# Following a minibinder across a bacterial DUF2442 domain

The surface this binder covers runs from a glycine-rich loop flanked by arginines, across a cluster of aspartates, to a hydrophobic, proline-rich C-terminal tail. It belongs to a bacterial DUF2442 domain-containing protein, and the binder, 88 residues long, meets it with two helices and the loop between them. Every structure here is a prediction, and every effect on binding is judged from a computed interface, not measured.

Target sequence: MMLPRINGVRHLHDYVLHLIFANGEEADLDLAGRVRGRGGVFKPLEDIAFFAQVAVDPEAHTLVWPNGVDLDPDGLYSEATGTPLPIPTV

Starting binder: MKKYFQDIDGVTMEVDAEKKDDGSVDLNVKIKQKNGEVVELDFNIKDDDDLREAYPILDGKPGLNVRAKVLREIFVYIVFIFRLVKSQ

Backbone model:
């Protein structure tokens, strides 16, 4: 089962984003733990001005940054709402 | 101990799996990325709650630089191997 995908995003401050999910739920999510210290393609995201350029990918319906970095929408919804991550049965 | 291989969009996985006496499964996961760099993770999984705890460890692994779609497929394969080994 797939959790609600992401319909909207707004940068609030620091590494905090306001997310709007496909089911109408909204949440503020602090992404510092997913961005800081990752290295590689995540390094530019540590710069707040770059981080703030986040958008919703119109095809994947999740967060994407200008350098192509994206995040898994099931993980984002699960973290934002406390909903258990769905585990495949097979 | 059994060894499993998977290729996901040019990223290769090697999973060494061992069912323990207590029924849990030890998984050693090596992921070779397109740039040739290898990341290694170790999990001991007893049930789905351990799988749920493993996901953010995988998602946050320093040095693992894959698209979210690939990350999800890696996790799905880990779940598949855990259940295959657990059932044996």
């Amino acid at each position: 089962m797939m959790l609600p995908r992401i319909n909207g995003v707004r940068h609030l401050h620091d590494y905090v984003l306001h997310l709007i999910f496909a089911n109408g739920e909204e949440a503020d999510l602090d992404l510092a733990g997913r961005v800081r210290g990752r290295g590689g393609v995540f390094k530019p995201l540590e710069d707040i001005a770059f981080f703030a350029q986040v958008a919703v990918d119109p095809e994947a319906h999740t967060l994407v940054w200008p350098n192509g970095v994206d995040l898994d929408p099931d993980g984002l919804y699960s973290e934002a709402t406390g909903t258990p991550l769905p585990i495949p049965t097979v | 101990m059994k060894k499993y291989f998977q290729d996901i969009d040019g990223v290769t996985m090697e999973v060494d799996a061992e069912k323990k006496d207590d029924g849990s499964v030890d998984l050693n996961v090596k992921i070779k990325q397109k740039n040739g760099e290898v990341v290694e993770l170790d999990f001991n999984i007893k049930d789905d709650d351990d799988l749920r705890e493993a996901y953010p460890i995988l998602d946050g692994k320093p040095g693992l630089n894959v698209r979210a779609k690939v990350l999800r497929e890696i996790f799905v394969y880990i779940v598949f191997i855990f259940r295959l080994v657990k059932s044996q």

At the outset, binder helix 1 lies against the target's tail and reaches Asp72, Arg34 and Arg38. The binder's loop touches target Val41 and Asp70, and helix 2 runs from the aspartates back to the tail. Each mutant is made from, and compared with, the best design so far, called the working design.

## D59K and N65E

The first mutant is predicted to be severely damaging, with no reliable placement on the target. Binder Asp59 normally forms a salt bridge with target Arg34 and a backbone hydrogen bond to Arg38, so lysine may be repelled here. Glutamate meanwhile puts a charge where binder Asn65 rests against the target's hydrophobic Val41. The starting design stays.

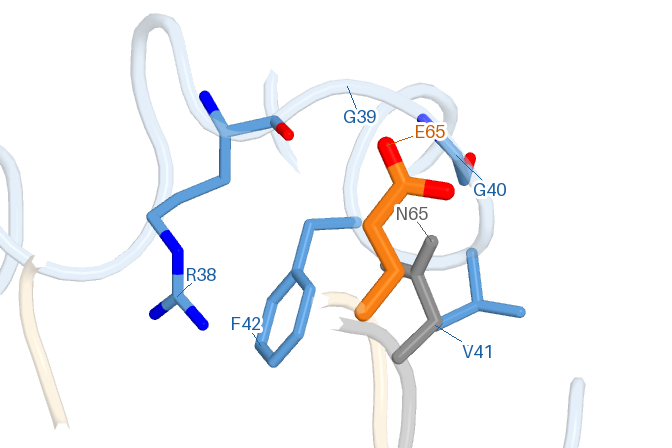
N65E beside target Arg38 through Phe42, with the old side chain gray, the new one orange and target residues blue. In every panel, a dashed line is a polar contact in that particular model; only those that persist from model to model count as bonds in the text.

## R52S and R83Q

This pair is expected to give a weaker binder and is dropped. Both binder arginines hydrogen-bond to the backbone of the target's tail, Arg52 at Leu85 and Arg83 at Pro88, and Arg52 also lies along Pro84 and Ile87. Serine probably cannot reach that far, though the mutant's pose is too uncertain to tell.

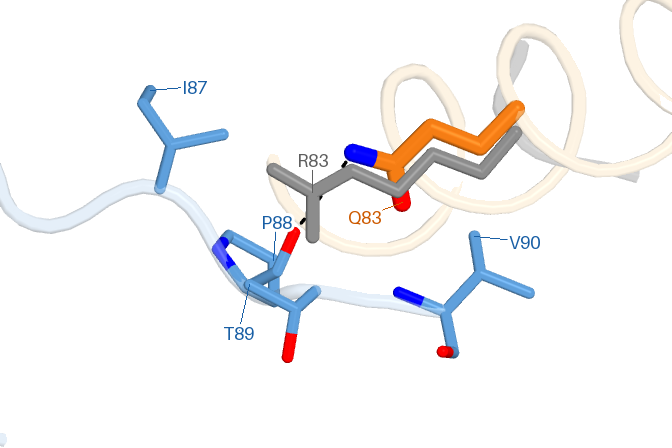
R83Q beside target Ile87, Pro88, Thr89 and Val90.

## P56K and R67K

These mutations are predicted to be advantageous, and both enter the working design. Binder Lys67 keeps the arginine's salt bridge to target Asp70 and adds a hydrogen bond to the Gly68 backbone. Binder Gly63 also gains a backbone hydrogen bond with target Arg38. Neither residue at binder position 56 makes a lasting contact, but removing a proline could steady helix 1, so either mutation may contribute.

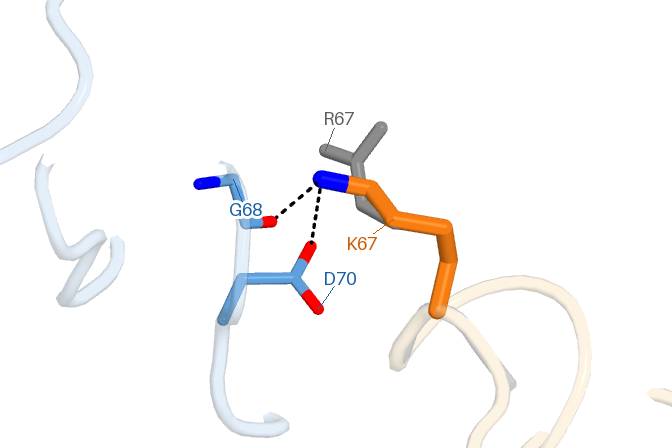
R67K with target Gly68 and Asp70.

## P62L and L64F

A weaker binder is expected, and neither mutation is kept. Binder Phe64 reaches a broad patch of the target, including Phe42, Leu45, Val69 and Leu71, while Leu62 loses the proline's glancing contact with Gly37 and Arg38. However, the backbone hydrogen bonds from binder positions 63 and 64 to target Arg38 disappear, as does binder Asn65's contact with Val41. The new hydrophobic contact seems not to repay disturbing the loop.

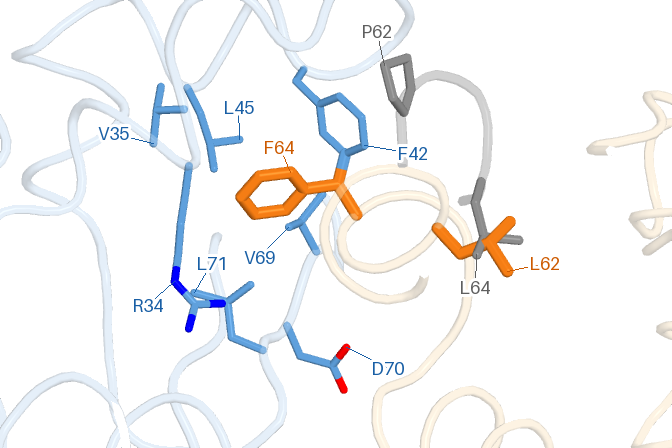
L64F and P62L, with the old binder laid onto the new pose, near target Arg34, Phe42, Leu45, Val69 and Leu71.

## D48E and N65I

Here the prediction is heavily damaging, and the mutant is set aside without a dependable pose. Binder Asp48 touches target Ile87, and glutamate only lengthens it. Isoleucine might seem a natural partner for target Val41, but its branched, nonpolar side chain may fit poorly beside the exposed backbone of that loop.

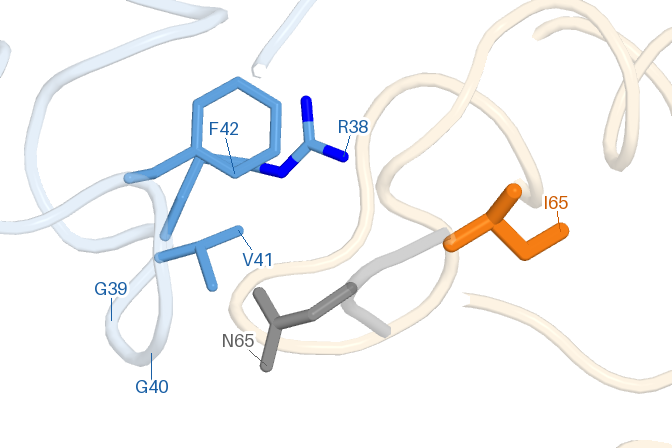
N65I near target Arg38 through Phe42.

## A68I and R83F

This mutant is expected to be a much weaker binder and is discarded. Binder Ala68 sits close against target Leu71 and Asp72, with its backbone hydrogen-bonded to Asp70, so isoleucine may be too bulky. Phenylalanine also cannot reproduce binder Arg83's bond to the target Pro88 backbone. No convincing complex emerges to test either idea.

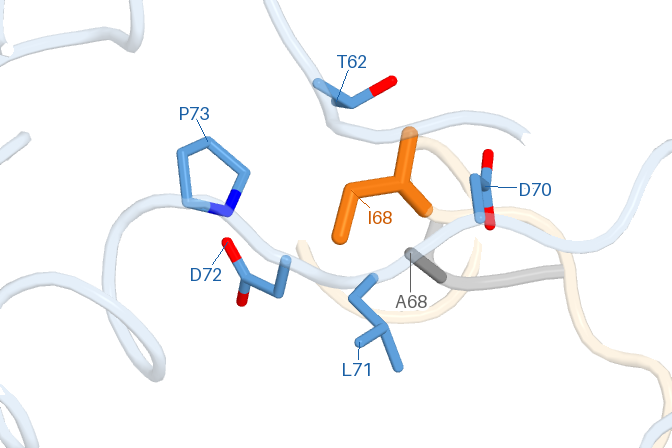
A68I among target Asp70, Leu71, Asp72 and Pro73.

## R52Y and G60D

Together these are predicted to be very damaging, so the working design stands. The modelled pose is unreliable, but tyrosine is unlikely to mimic the way binder Arg52 stretches along target Pro84, Leu85 and Ile87 while bonding to the backbone. Binder Gly60 only grazes target Arg38, and an aspartate there could strain the end of helix 1.

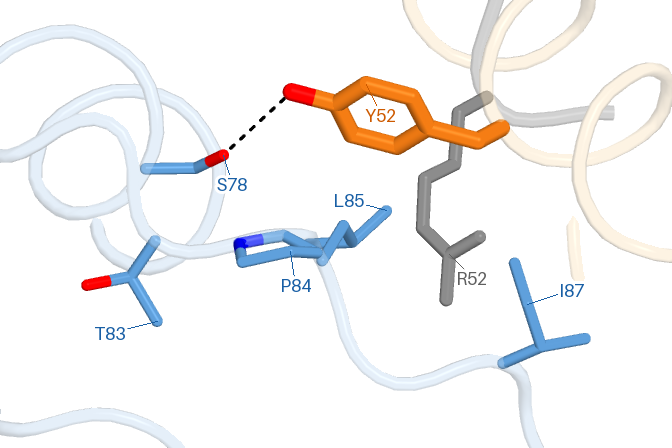
R52Y beside target Pro84, Leu85 and Ile87.

## K67Y and R72N

Binding is expected to be far weaker, and the pair is rejected. Binder Lys67 pairs with target Asp70, and binder Arg72 with target Asp72 and Asp74. Removing both positive charges from this acidic patch plausibly explains why the mutant cannot be placed with confidence.

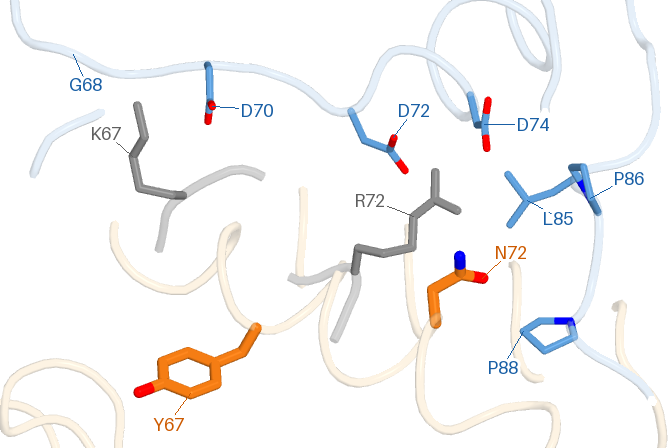
R72N and K67Y, laid onto the earlier design's pose, with target Gly68, Asp70, Asp72 and Asp74 among the residues drawn.

## R72E and V79L

The predicted effect is strongly damaging, and neither mutation carries forward. Glutamate at binder position 72 would face target Asp72 and Asp74, turning attraction into repulsion. Leucine may also crowd the spot where binder Val79 meets target Ile87 and Pro88, although no trustworthy pose is available to show it.

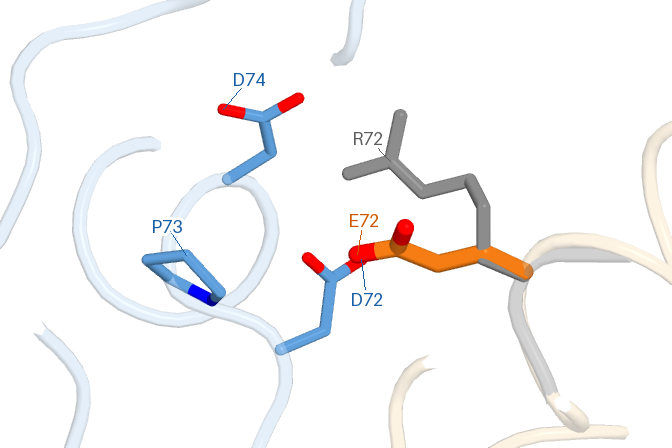
R72E, laid onto the earlier design's pose, beside target Asp72, Pro73 and Asp74.

## L58A and K67E

A far weaker binder is expected from this pair, which is left behind with its position on the target unresolved. Glutamate in place of binder Lys67 would probably repel target Asp70. Binder Leu58 has no persistent target contact, so any cost of alanine might come through the binder's own fold.

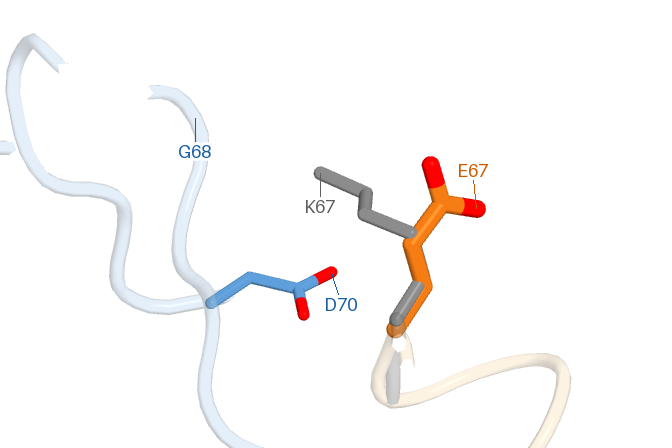
K67E facing target Gly68 and Asp70.

## D48Y and R52N

This combination is predicted to be severely damaging and is not adopted. Binder Tyr48 still touches target Ile87, as the aspartate does. Binder Asn52, however, only brushes target Leu85 and Ile87, losing the arginine's backbone hydrogen bond and its Pro84 contact, and binder Phe75 leaves Leu85. The contacts suggest that position 52 needs reach.

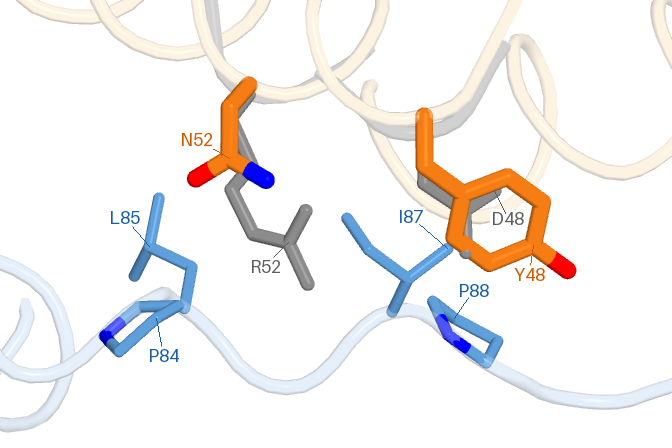
R52N and D48Y along target Pro84, Leu85, Ile87 and Pro88.

## K67E and F75M

The mutant is expected to bind much more weakly, and the working design is unchanged. Methionine replaces the binder ring that covers target Leu85 and Ile87, and no credible pose results. Since K67E fares badly with two different partners, charge reversal opposite target Asp70 is the likelier cause.

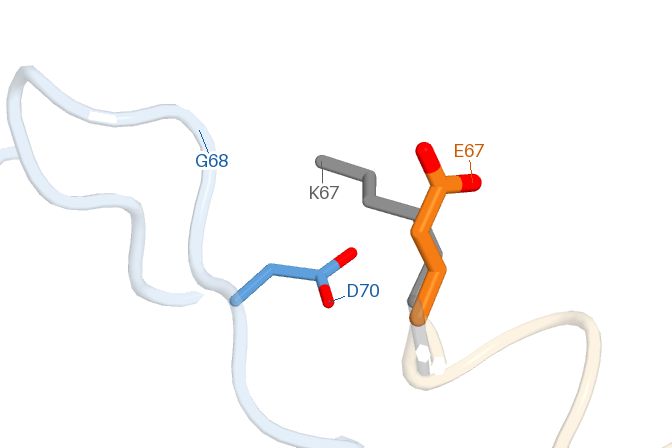
K67E next to target Gly68 and Asp70.

## D59I and R83H

These mutations are predicted to be highly advantageous, and both join the working design. Binder Ile59 gives up the salt bridge to target Arg34, keeps the backbone bond to Arg38, and settles against Asp72 and Leu85. Binder His83 trades a bond to the target Pro88 backbone for contact with Val90.

Elsewhere, binder Lys56 reaches target Leu85 and Asn65 reaches Phe42, while binder Ala68 leaves target Leu71 and Asp72, and Phe75 leaves Leu85. Burying nonpolar surface, and removing an acid near target Asp72, may outweigh the lost polar bonds, though the two mutations cannot be separated.

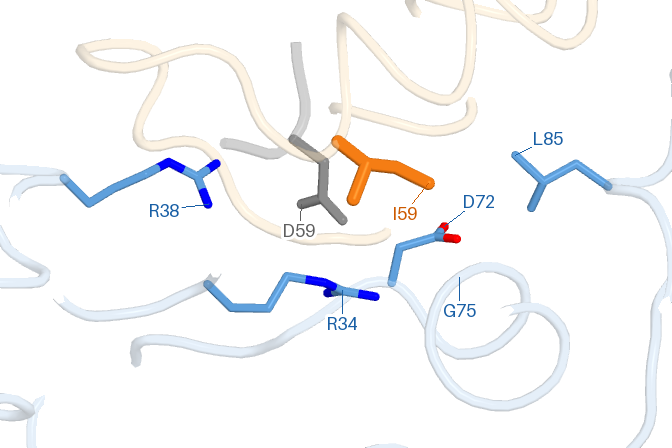
D59I among target Arg34, Arg38, Asp72, Gly75 and Leu85.

## Y55F and L64S

Expected binding is far weaker, so the mutant is dropped. Binder Phe55 still lies against target Asp72 and Leu85 but lacks the hydroxyl that hydrogen-bonds to Asp72. Binder Ser64 loses the backbone bond to target Arg38, and Ile59 loses its hold on Arg38, Asp72 and Leu85. Binder Ala68 and Arg72 regain contacts around target Asp72, apparently without compensating.

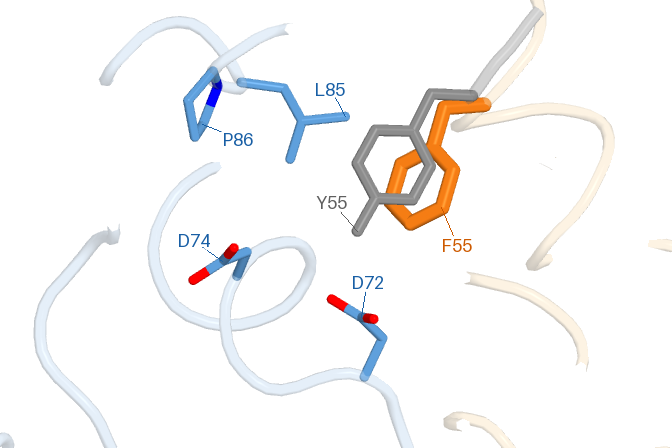
Y55F with target Asp72, Asp74, Leu85 and Pro86.

## K61W and N65Q

A stronger binder is expected, and this mutant becomes the working design. Binder Gln65, one methylene longer than asparagine, hydrogen-bonds to the target backbone at Arg38, Gly39 and Val41 and nestles against Gly40, Val41 and Phe42. A neutral amide suits such a loop because it both donates and accepts hydrogen bonds.

Binder Trp61 gains a backbone bond to target Arg38 as Ile59 loses its own, and Pro62 closes against that arginine. Tryptophan may help by shaping the loop, but its share is unknown.

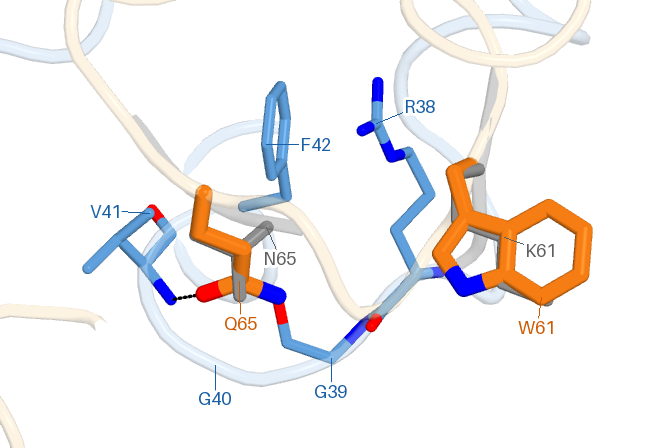
N65Q and K61W beside target Arg38, Gly39, Gly40, Val41 and Phe42.

## Q65D and K67S

This pair is predicted to be damaging and is not retained. Binder Asp65 keeps only the contact with target Val41, presumably being too short and unable to donate the amide's hydrogen bonds. Binder Ser67 loses the target Asp70 salt bridge and the Gly68 bond. Binder Trp61 and Pro62 also release target Arg38, although Ile59 recovers its bond there.

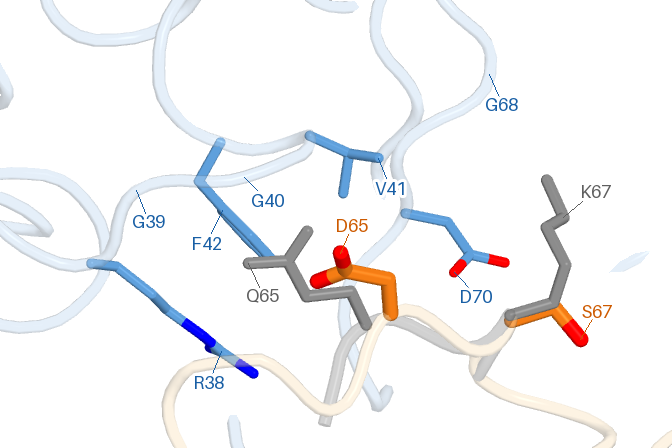
Q65D and K67S with target Arg38 through Phe42, Gly68 and Asp70.

## I59N and P62D

The prediction is for a much weaker binder, and the working design stands. Binder Asn59 makes a backbone bond to target Arg38 but abandons Asp72 and Leu85, while Asp62 touches Arg38 without forming a salt bridge. Binder Lys56 leaves target Leu85, and Tyr55 swaps a bond to Asp74 for one to the Gly75 backbone. This fits a preference for nonpolar contact at position 59, though losing the proline may matter too.

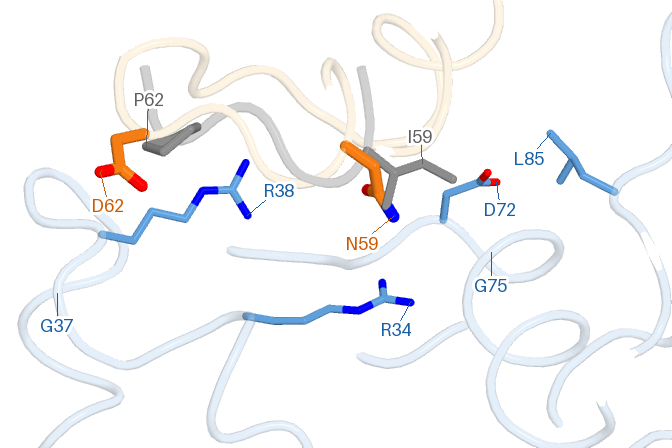
I59N and P62D near target Arg34, Arg38, Asp72, Gly75 and Leu85.

## L51A and I59Y

These mutations are predicted to be very damaging and are discarded. Alanine scarcely reaches target Ile87, which binder Leu51 covers. Binder Tyr59 spreads over target Arg34, Leu71, Asp72 and Gly75 but misses Leu85. Again, binder Lys56 loses target Leu85 and Tyr55 loses its Asp74 bond, suggesting that helix 1 sits less well against the tail.

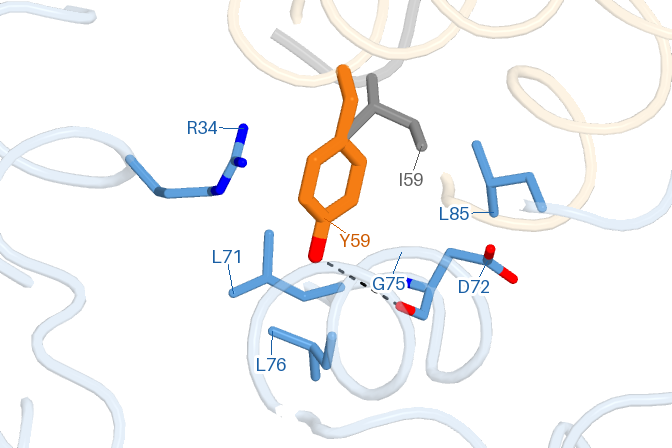
I59Y among target Arg34, Leu71, Asp72, Gly75 and Leu85.

## W61K and K67R

Restoring these starting residues is expected to give a far weaker binder, so neither is kept. Binder Lys61 loses the backbone bond to target Arg38, which Ile59 picks up. Binder Arg67 bonds to the target Gly68 backbone but misses Asp70, although it reaches that aspartate in the starting design. Binder Tyr55 and Lys56 also lose contacts, so the best residue probably depends on its surroundings as well as its charge.

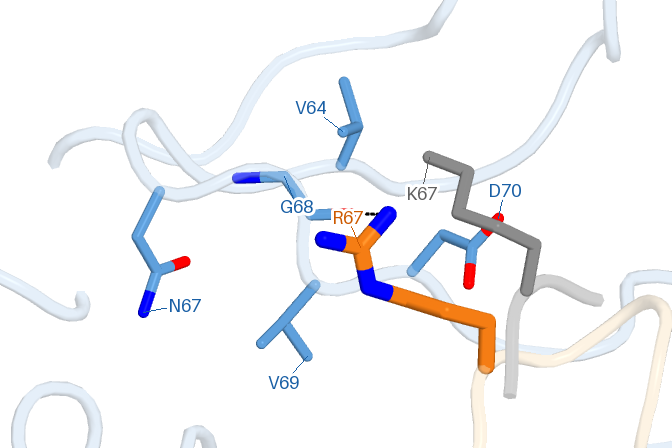
K67R near target Asn67, Gly68, Val69 and Asp70.

## What the target wants from a binder

The best design overall carries P56K, D59I, K61W, N65Q, R67K and R83H. Its interface is confidently modelled, and it is expected to be a far stronger binder than the start.

Final binder: MKKYFQDIDGVTMEVDAEKKDDGSVDLNVKIKQKNGEVVELDFNIKDDDDLREAYKILIGWPGLQVKAKVLREIFVYIVFIFHLVKSQ

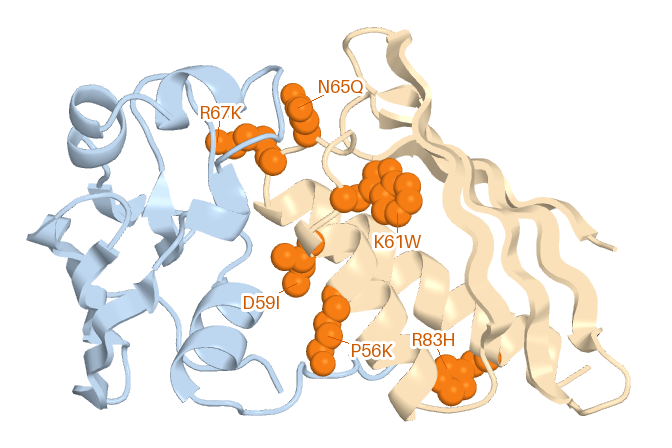
The final complex, with the target pale blue, the binder pale orange and side chains that differ from the start as orange spheres.

Because the mutations come in pairs, each preference is an inference. Along the target's tail, the predictions favor nonpolar cover: binder Leu51, Phe75 and Val79 on Ile87, Ile59 and the stem of Lys56 on Leu85, and His83 on Val90. They also favor a long hydrogen-bond donor, binder Arg52, reaching the tail's backbone.

At the acidic patch, they favor binder Lys67 opposite target Asp70, binder Arg72 opposite Asp74, and the hydroxyl of binder Tyr55 between Asp72 and Asp74, with a small residue at binder position 68. At the target's glycine-rich loop, they favor backbone recognition, through the amide of binder Gln65 and the main chain of Trp61 and Leu64.

The predictions argue against acidic or neutral replacements at binder positions 67 and 72, against losing Arg52 or the Tyr55 hydroxyl, and against charged, polar or aromatic residues at position 59. They also disfavor added bulk that costs the binder's loop its hydrogen bonds to target Arg38, however much new surface it touches.